A lone histidine, the only one in its chain, sits on a helical surface of the target among acidic, basic and a few greasy side chains. That target is a WXG100 family type VII secretion target from Coprococcus, possibly just one domain of the full protein. The binder is a 122-residue nanobody.

Target sequence: MSDKINVDTRKLHTDLVIIQDCLDQSTIDRRNIQNDYQDLIKEWKGPAADSFNTKFENSDSKVKSMYEDLQKKVDSLLDVCNTFETCEKNVIALIG

Starting nanobody: QVQLVESGGGLVQAGGSLRLSCAASGSISGFNLVGWYRQAPGKQRELVAVIFGDGYTEYADSVEGRSTISSDNAKNTVYLQLSSLKPEDTAVYYCNARNFASAGGRDRQNYWGQGTQVTVSS

Here is the predicted structure of the unmutated complex.
């Protein structure tokens, strides 16, 4: 019973590390795209540029919020993994 | 502070094998997990394999069946044995040690080595 729970928690923990690494890289990429966007708007002007700027800013804000929400979920699930792993260690020590 | 030093990289022909080593300046057994990552030029760094403090291991699909991660706690070293190497395995390989020691993640630790180059010729 505890070995199966421990295996499932370890698999979840590994997946969360991978997701965290992807989220970290995506955050860097978003910042790079924002920097490129700022360079673009220095050179590109007019009604078409204004429409693009509005759509870009709206989309960037939504992406930022999505990354923040995902980070909160990852943090919560890591806490679950740590709690199970700590609890199993404590039970094993008591039985020992 | 813990320092991680990778070694064992080099140039190898396709189909060959390498054993990478990650030596730690402190106790490696104190971490929740130790992993190997790799990064090819122009690509994102990706997980290759992890080993937990209790010996449980997980592998990326791309190397499953062709790799073995192991630890020697007496030597504070984690190994990655790679076999049946392909040109696609060419990358800088990094060792990583992580600790999620307490609920709420307050004492989180995350150490990276400087990497060792693996080049697989066709």
């Amino acid at each position: 019973m505890s070995d199966k729970i421990n295996v499932d928690t370890r698999k979840l923990h590994t997946d969360l590390v991978i997701i965290q690494d992807c989220l970290d890289q995506s955050t860097i990429d978003r910042r790079n795209i924002q920097n490129d966007y700022q360079d673009l708007i220095k050179e590109w002007k007019g009604p078409a540029a204004d429409s693009f700027n509005t759509k870009f800013e709206n989309s960037d804000s939504k992406v930022k919020s999505m990354y923040e929400d995902l980070q909160k979920k990852v943090d919560s699930l890591l806490d679950v993994c740590n709690t199970f792993e700590t609890c199993e260690k404590n039970v094993i020590a008591l039985i020992g | 502070q813990v320092q991680l030093v990778e070694s064992g990289g080099g140039l190898v022909q396709a189909g060959g094998s390498l054993r990478l080593s990650c030596a730690a300046s402190g106790s490696i057994s104190g971490f929740n997990l130790v992993g190997w990552y790799r990064q090819a030029p122009g690509k994102q760094r990706e997980l290759v394999a992890v080993i937990f403090g209790d010996g449980y291991t997980e592998y990326a699909d791309s190397v499953e069946g062709r790799s073995t991660i192991s630890s020697d706690n007496a030597k504070n070293t984690v190994y990655l044995q790679l076999s049946s190497l392909k040109p696609e395995d060419t990358a800088v390989y990094y060792c990583n040690a992580r600790n999620f020691a307490s609920a709420g993640g307050r004492d989180r630790q995350n150490y990276w080595g400087q990497g060792t180059q693996v080049t697989v010729s066709s």

The structures are computed models, so every effect on binding is a prediction, not a measurement. Residues are numbered sequentially along each chain, without an antibody numbering scheme. Each mutant is built from the best design so far, the incumbent, and compared with it. The first incumbent is the starting nanobody, which cannot be placed on the target with any confidence.

## Mutant 1: Gly104

Changing glycine 104 to asparagine, in the binder's CDR3, leaves predicted binding about the same. Asparagine adds a polar amide and restricts the backbone somewhat, but neither version docks reliably, so there are no contacts to compare. The incumbent stays.

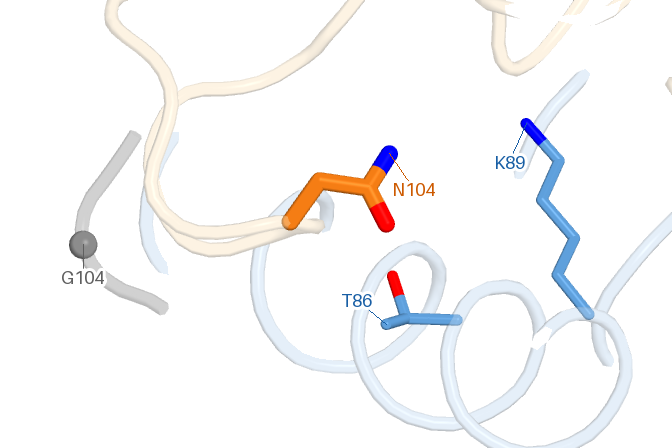
Glycine 104 to asparagine near target Thr86 and Lys89, with the old binder laid onto the new pose, the old side chain in gray, the new in orange and target residues in blue. Each close-up shows one of several predicted models, with close polar atoms joined by dashes; the description keeps to bonds found in a majority of the models.

## Mutant 2: Phe52

Phenylalanine 52 to isoleucine, in CDR2, is predicted to weaken binding. A flat ring gives way to a smaller, branched side chain that is still hydrophobic. With the placement uncertain before and after, we can only suspect that greasiness alone is not enough here. Phe52 stays.

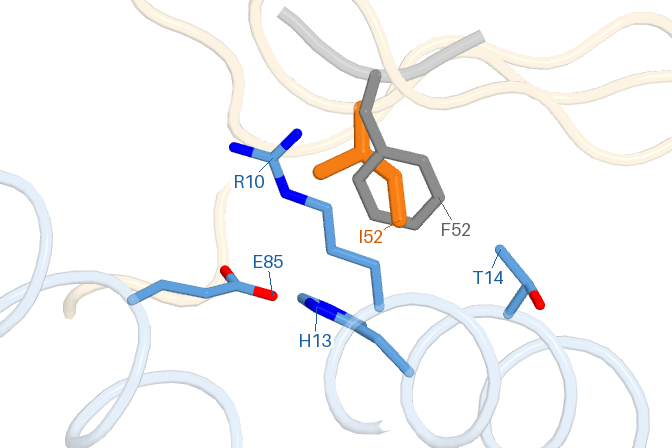
Phenylalanine 52 to isoleucine, with target Arg10, His13, Thr14 and Glu85.

## Mutant 3: Tyr56

Tyrosine 56 to glutamine, also in CDR2, gives a predicted loss and is dropped. Glutamine can still form hydrogen bonds but lacks tyrosine's broad, rigid face. The ring may be what is missed, though there is no trustworthy interface in which to check.

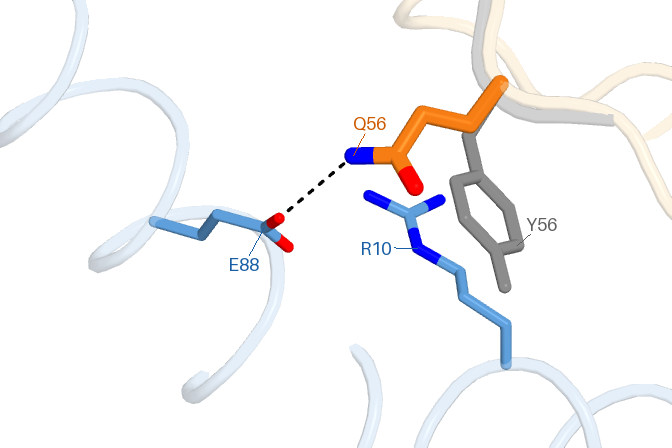
Tyrosine 56 to glutamine near target Arg10 and Glu88, with the old binder laid onto the new pose.

## Mutant 4: Phe52

With phenylalanine 52 to tyrosine, predicted binding is weaker. The ring survives and only a hydroxyl is added, which could cost something if the tip has little room or is buried without a partner. The docking remains too uncertain to say, and the edit is discarded.

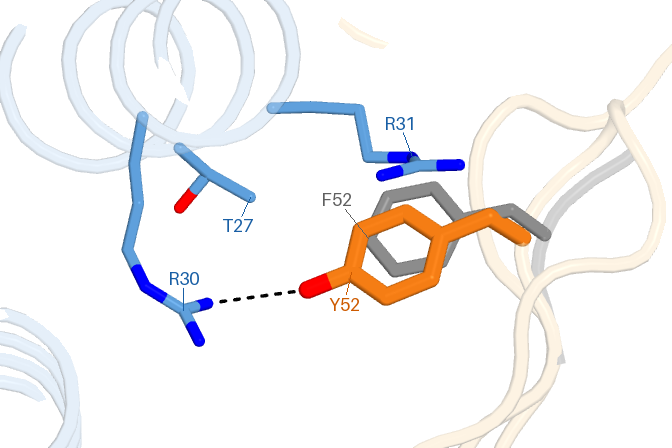
Phenylalanine 52 to tyrosine near target Thr27, Arg30 and Arg31, with the old binder laid onto the new pose.

## Mutant 5: Arg108

Arginine 108 to serine, in CDR3, makes no real difference to the prediction. Removing a long, positive side chain is a substantial change, but a binder with no settled position is a poor test of what that side chain can do. Arg108 remains.

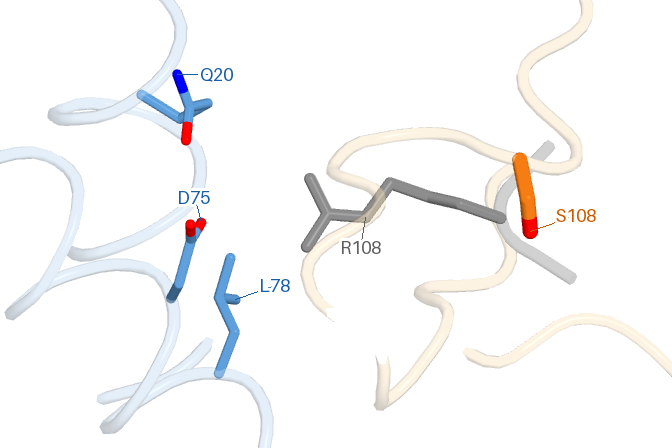
Arginine 108 to serine, with target Gln20, Asp75 and Leu78.

## Mutant 6: Phe52

Replacing the CDR2 ring, phenylalanine 52 to aspartate, is inferior by the score. A short carboxylate offers little nonpolar surface and is costly to take out of water. No dependable contacts back that explanation, but phenylalanine has now outdone aliphatic, hydroxylated and acidic replacements, and it is retained.

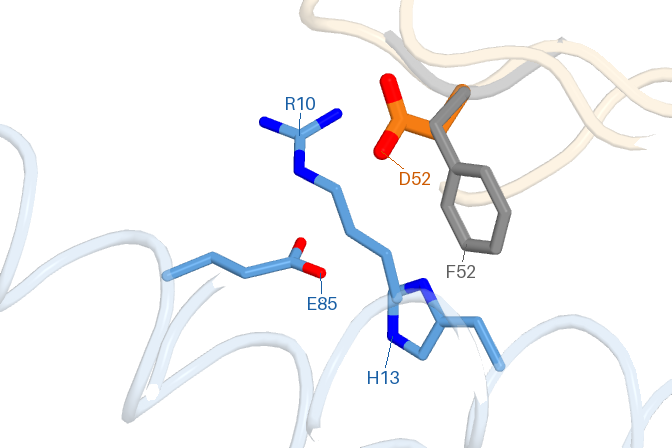
Phenylalanine 52 to aspartate near target Arg10, His13 and Glu85, with the old binder laid onto the new pose.

## Mutant 7: Phe52, Tyr56 and Glu58

Three CDR2 edits come together: phenylalanine 52 to tyrosine, tyrosine 56 to glycine and glutamate 58 to aspartate. The combination is predicted to weaken binding, and its placement is still unresolved. Tyr52 was unfavorable alone, and Gly56 removes an entire side chain, so we cannot read off the effect of shortening the acid at 58. None of the three is kept.

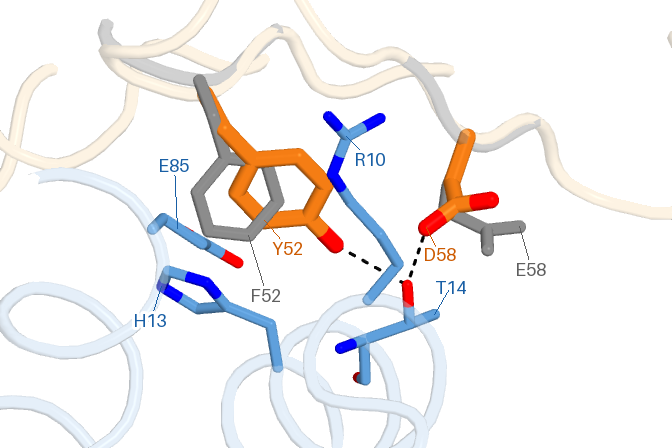
Phenylalanine 52 to tyrosine and glutamate 58 to aspartate near target Arg10, His13, Thr14 and Glu85, with the old binder laid onto the new pose.

## Mutant 8: Val50, Phe52 and Ala103

Valine 50 to leucine and phenylalanine 52 to tyrosine in CDR2, with alanine 103 to tyrosine in CDR3, yield a predicted loss. All three add bulk, and no credible docking emerges. Tyr52 could account for the result by itself, leaving the other edits unjudged. The starting nanobody remains the incumbent.

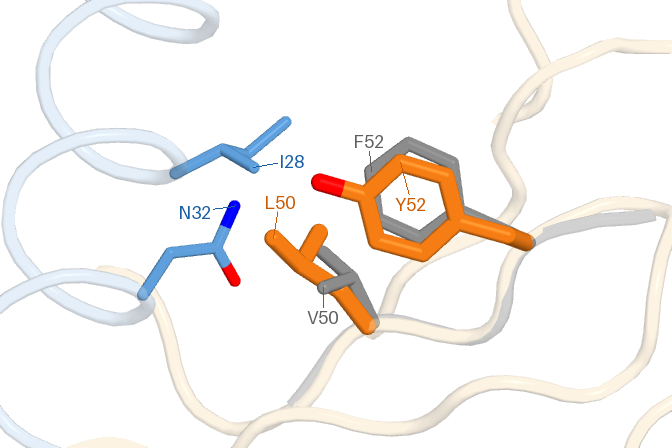
Phenylalanine 52 to tyrosine and valine 50 to leucine near target Ile28 and Asn32, with the old binder laid onto the new pose.

## Mutant 9: Gly105

After glycine 105 to glutamate, in CDR3, predicted binding is essentially unchanged. The loop seems to tolerate the added size and negative charge, although the complex is as poorly defined as before. The edit is not adopted.

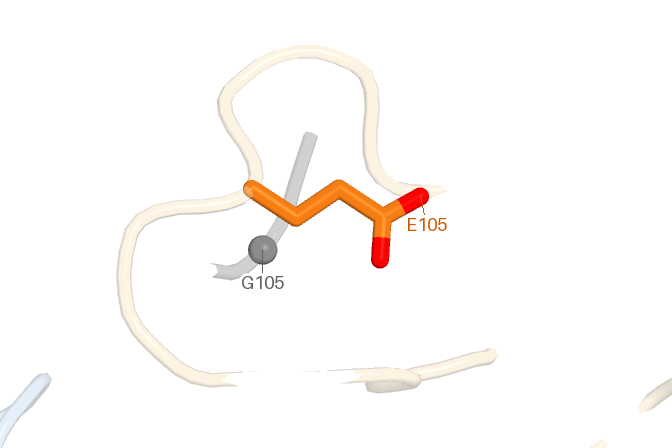
Glycine 105 to glutamate, with the old binder laid onto the new pose and no target residue near enough to draw.

## Mutant 10: Asp54

Aspartate 54 to serine, in CDR2, is predicted to strengthen binding. The nanobody now takes up a well-defined position. Ser54 lies against the target's Glu85 and hydrogen bonds to it, and also makes a backbone hydrogen bond with the target's Lys89.

An aspartate in that spot would bring one carboxylate up against another. Serine is small, neutral and able to donate a hydrogen bond, so the likely story is a repulsion turned into an attraction. This mutant becomes the incumbent.

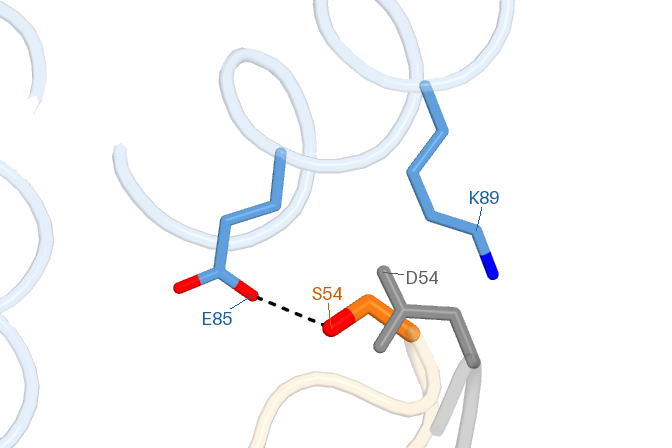
Aspartate 54 to serine near target Glu85 and Lys89, with the old binder laid onto the new pose.

## Mutant 11: Phe100

Phenylalanine 100 to valine, in CDR3, brings a large predicted loss. In the incumbent, Phe100 rests against the target's Gln20 and Leu78, residues far apart in sequence that the fold brings together. With valine, the defined docking disappears. The short side chain probably cannot span that surface, which suggests the ring is an anchor. Phe100 is kept.

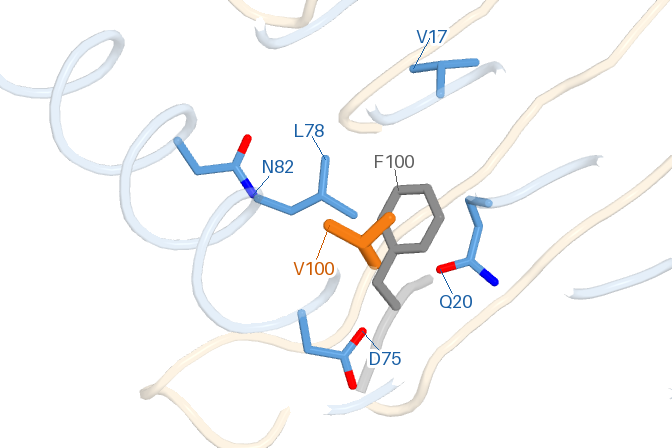
Phenylalanine 100 to valine, with target Val17, Gln20, Asp75, Leu78 and Asn82.

## Mutant 12: Gly55

With glycine 55 to tyrosine, in CDR2, predicted binding is much weaker. Gly55 only grazes the target's Lys89, yet the mutant can no longer be placed reliably. A large ring may not fit here, or the turn carrying Ser54 may need backbone angles that suit only glycine. The contacts cannot distinguish the two, and Gly55 stays.

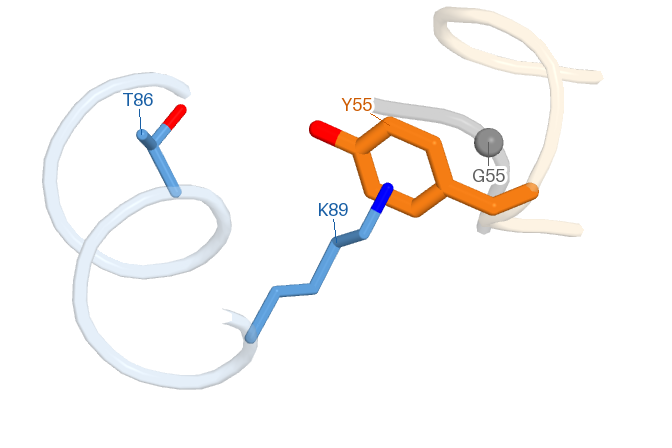
Glycine 55 to tyrosine near target Thr86 and Lys89, with the mutant laid onto the earlier design's pose.

## Mutant 13: Glu58

On its own, glutamate 58 to aspartate is superior by the score. Glu58 leaned on the target's Arg10 without forming a salt bridge. Asp58 instead sits against the target's Thr14 and hydrogen bonds to it. The charge is the same, so the benefit probably comes from a shorter, less mobile side chain meeting the threonine hydroxyl at a suitable distance.

This edit was also part of mutant 7, which shows how a useful change can go unnoticed in poor company and a different background. Asp58 joins Ser54 in the incumbent.

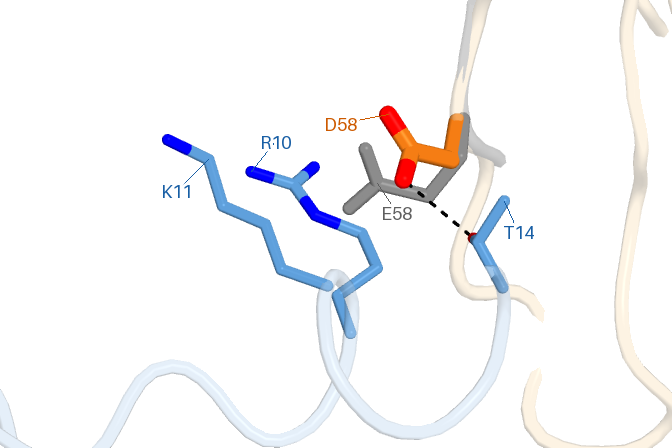
Glutamate 58 to aspartate, with target Arg10, Lys11 and Thr14.

## Mutant 14: Ala101

Alanine 101 to proline, in CDR3, produces a predicted gain. Alanine just brushed the target's Asp75, whereas the proline ring makes fuller contact with it. Further along the loop, the backbone of the binder's Ala103 picks up a hydrogen bond to the target's Asp79. Proline restricts its own backbone, so it may hold the loop in a suitable shape as well as adding surface. Pro101 is carried forward.

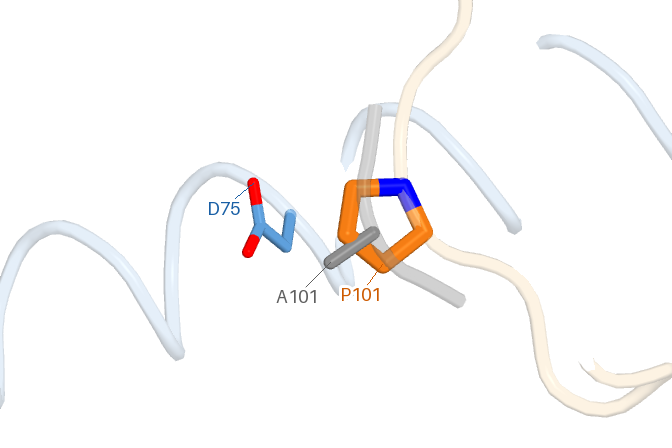
Alanine 101 to proline, with target Asp75.

## Mutant 15: Ala103

Predicted binding holds about level with alanine 103 to serine. Either residue hydrogen bonds to the target's Asp79 through the backbone, and the added hydroxyl finds no partner on the target. A main-chain contact is plausibly indifferent to so small a change in the side chain. The incumbent keeps Ala103.

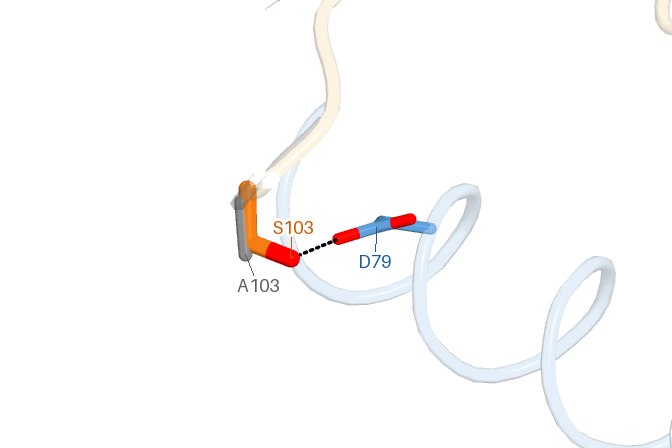
Alanine 103 to serine, with target Asp79.

## Mutant 16: Ser102

Serine 102 to asparagine, in CDR3, is neither a predicted gain nor a loss. The longer side chain turns a glancing contact with the target's Asp79 into a closer one, but forms no hydrogen bond to it. Extra contact between polar groups may do no more than repay the water it displaces. Ser102 remains.

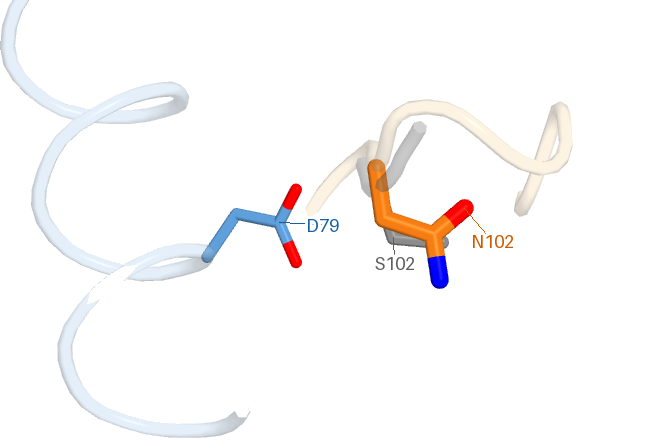
Serine 102 to asparagine, with target Asp79.

## Mutant 17: Phe52

Phenylalanine 52 to leucine is predicted to weaken binding sharply. With the interface now defined, we can see Phe52 lying against the target's His13 and Val17. Leu52 keeps His13 but exchanges Val17 for Arg10 and Thr14, and the binder's Val50 also comes against Thr14.

Meanwhile, the binder's Ser54 loses its hydrogen bond to Glu85, and Tyr56 loses both its contact with Glu85 and its hydrogen bond to Glu88. The phenyl ring seems to set how CDR2 sits, so that new contacts nearby come at the expense of polar ones further along the loop. The edit is rejected.

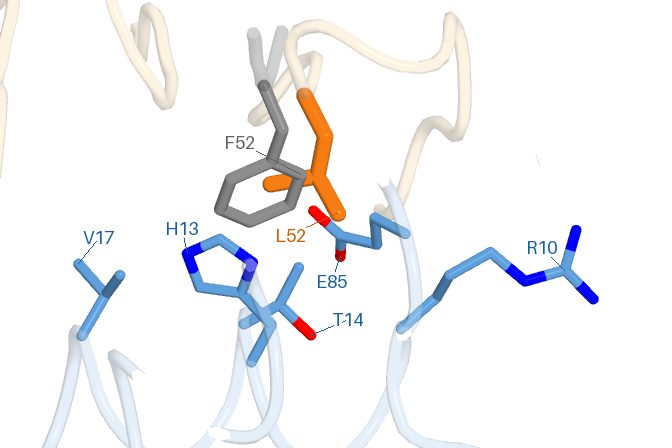
Phenylalanine 52 to leucine, with target Arg10, His13, Thr14, Val17 and Glu85.

## Mutant 18: Leu33, Gly53 and Phe100

This mutant combines leucine 33 to valine in CDR1, glycine 53 to serine in CDR2 and phenylalanine 100 to tyrosine in CDR3. Predicted binding is stronger. Val33 contacts the target's Val17, as leucine did. Ser53 hydrogen bonds to the target's Asn82, where glycine had no lasting contact. Tyr100 keeps Leu78, gives up Gln20, and now lies against His13 and Asn82, hydrogen bonding to the histidine.

The wider interface adjusts too. In the binder's framework, Arg45 forms a salt bridge with Asp21 and Leu47 meets Ile18, while Arg106 in CDR3 pairs with Asp79. In exchange, Tyr37 loses its hydrogen bond to Asp21, Phe52 leaves Val17, and the Ala103 backbone releases Asp79.

Tyrosine retains the ring that valine lacked at 100, and both new hydroxyls have polar target groups within reach. Still, no mutant isolates any of these edits, so the credit is shared. All three enter the incumbent.

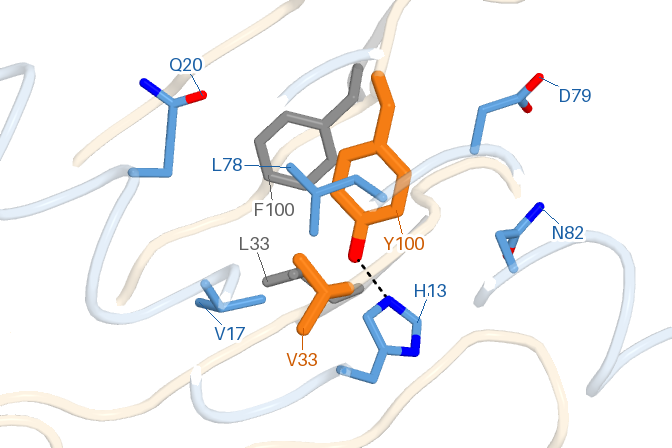
Phenylalanine 100 to tyrosine and leucine 33 to valine, with target His13, Val17, Gln20, Leu78, Asp79 and Asn82.

## Mutant 19: Phe52

Phenylalanine 52 to histidine is far inferior by the score. His52 still lies against the target's His13 and even adds a hydrogen bond to Thr14, and the Ala103 backbone regains Asp79. But the binder's Ser53 lets go of Asn82, and Tyr56 again comes away from Glu85 and Glu88.

As with leucine, a local addition accompanies losses along CDR2. Since tyrosine was also unfavorable, the position appears to need the particular size and nonpolar face of a phenyl group, and not just any ring. The incumbent is unchanged.

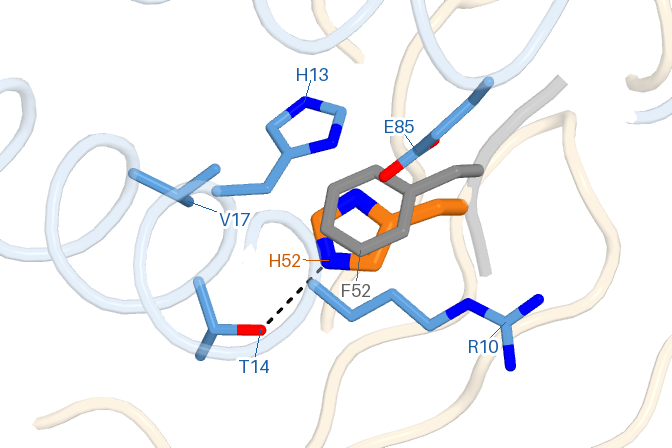
Phenylalanine 52 to histidine, with target Arg10, His13, Thr14, Val17 and Glu85.

## The resulting design

Mutant 18 is the best design overall. It carries six edits: leucine 33 to valine, glycine 53 to serine, aspartate 54 to serine, glutamate 58 to aspartate, phenylalanine 100 to tyrosine and alanine 101 to proline. Its predicted binding is far stronger than the starting nanobody's, and its interface is modeled with confidence.

Final sequence: QVQLVESGGGLVQAGGSLRLSCAASGSISGFNVVGWYRQAPGKQRELVAVIFSSGYTDYADSVEGRSTISSDNAKNTVYLQLSSLKPEDTAVYYCNARNYPSAGGRDRQNYWGQGTQVTVSS

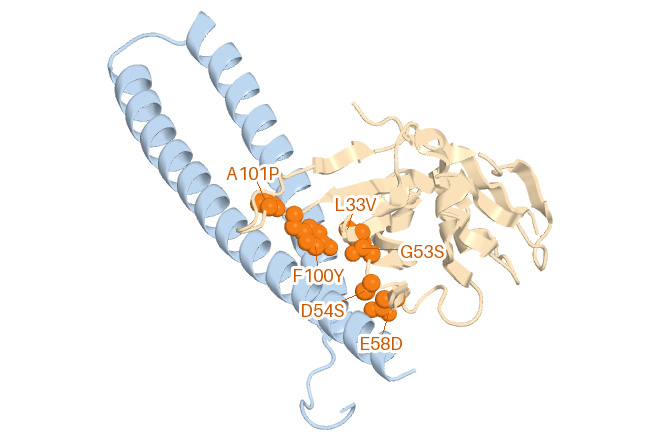
The whole final complex, with the target in pale blue, the binder in pale orange and the side chains that differ from the start as orange spheres.

## What this target wants

The predictions favor aromatic rings around the target's His13. One is the binder's Phe52, which beats every replacement tried. The other is at 100, reaching Leu78, where tyrosine in the final design also hydrogen bonds to the histidine. Beside them, the binder's Val33 and Leu47 cover the hydrophobic Val17 and Ile18.

Along CDR2, the models favor short polar side chains with well-placed partners: neutral Ser54 for the target's Glu85, Asp58 for Thr14 and, less certainly, Ser53 for Asn82, which the binder's Asn32 also engages. Tyr56 lies against Arg10 and Glu85 and hydrogen bonds to Glu88, and both Phe52 replacements that undo its glutamate contacts bring large predicted losses.

In CDR3, proline is favored at 101, against the target's Asp75, while modest polar edits at 102 and 103 change little. The target's aspartates are met by binder arginines: Asp21 by Arg45, Asp24 by Arg98, Asp75 by Arg108 and Asp79 by Arg106. These pairings are seen in the model, but their worth is unproven, since only Arg108 was edited, without effect and before the docking had settled.

The predictions argue against an acid at 54 facing Glu85, a bulky residue in place of Gly55, giving up the ring at 56 or 100, and exchanging Phe52 for a local contact that unseats the rest of CDR2.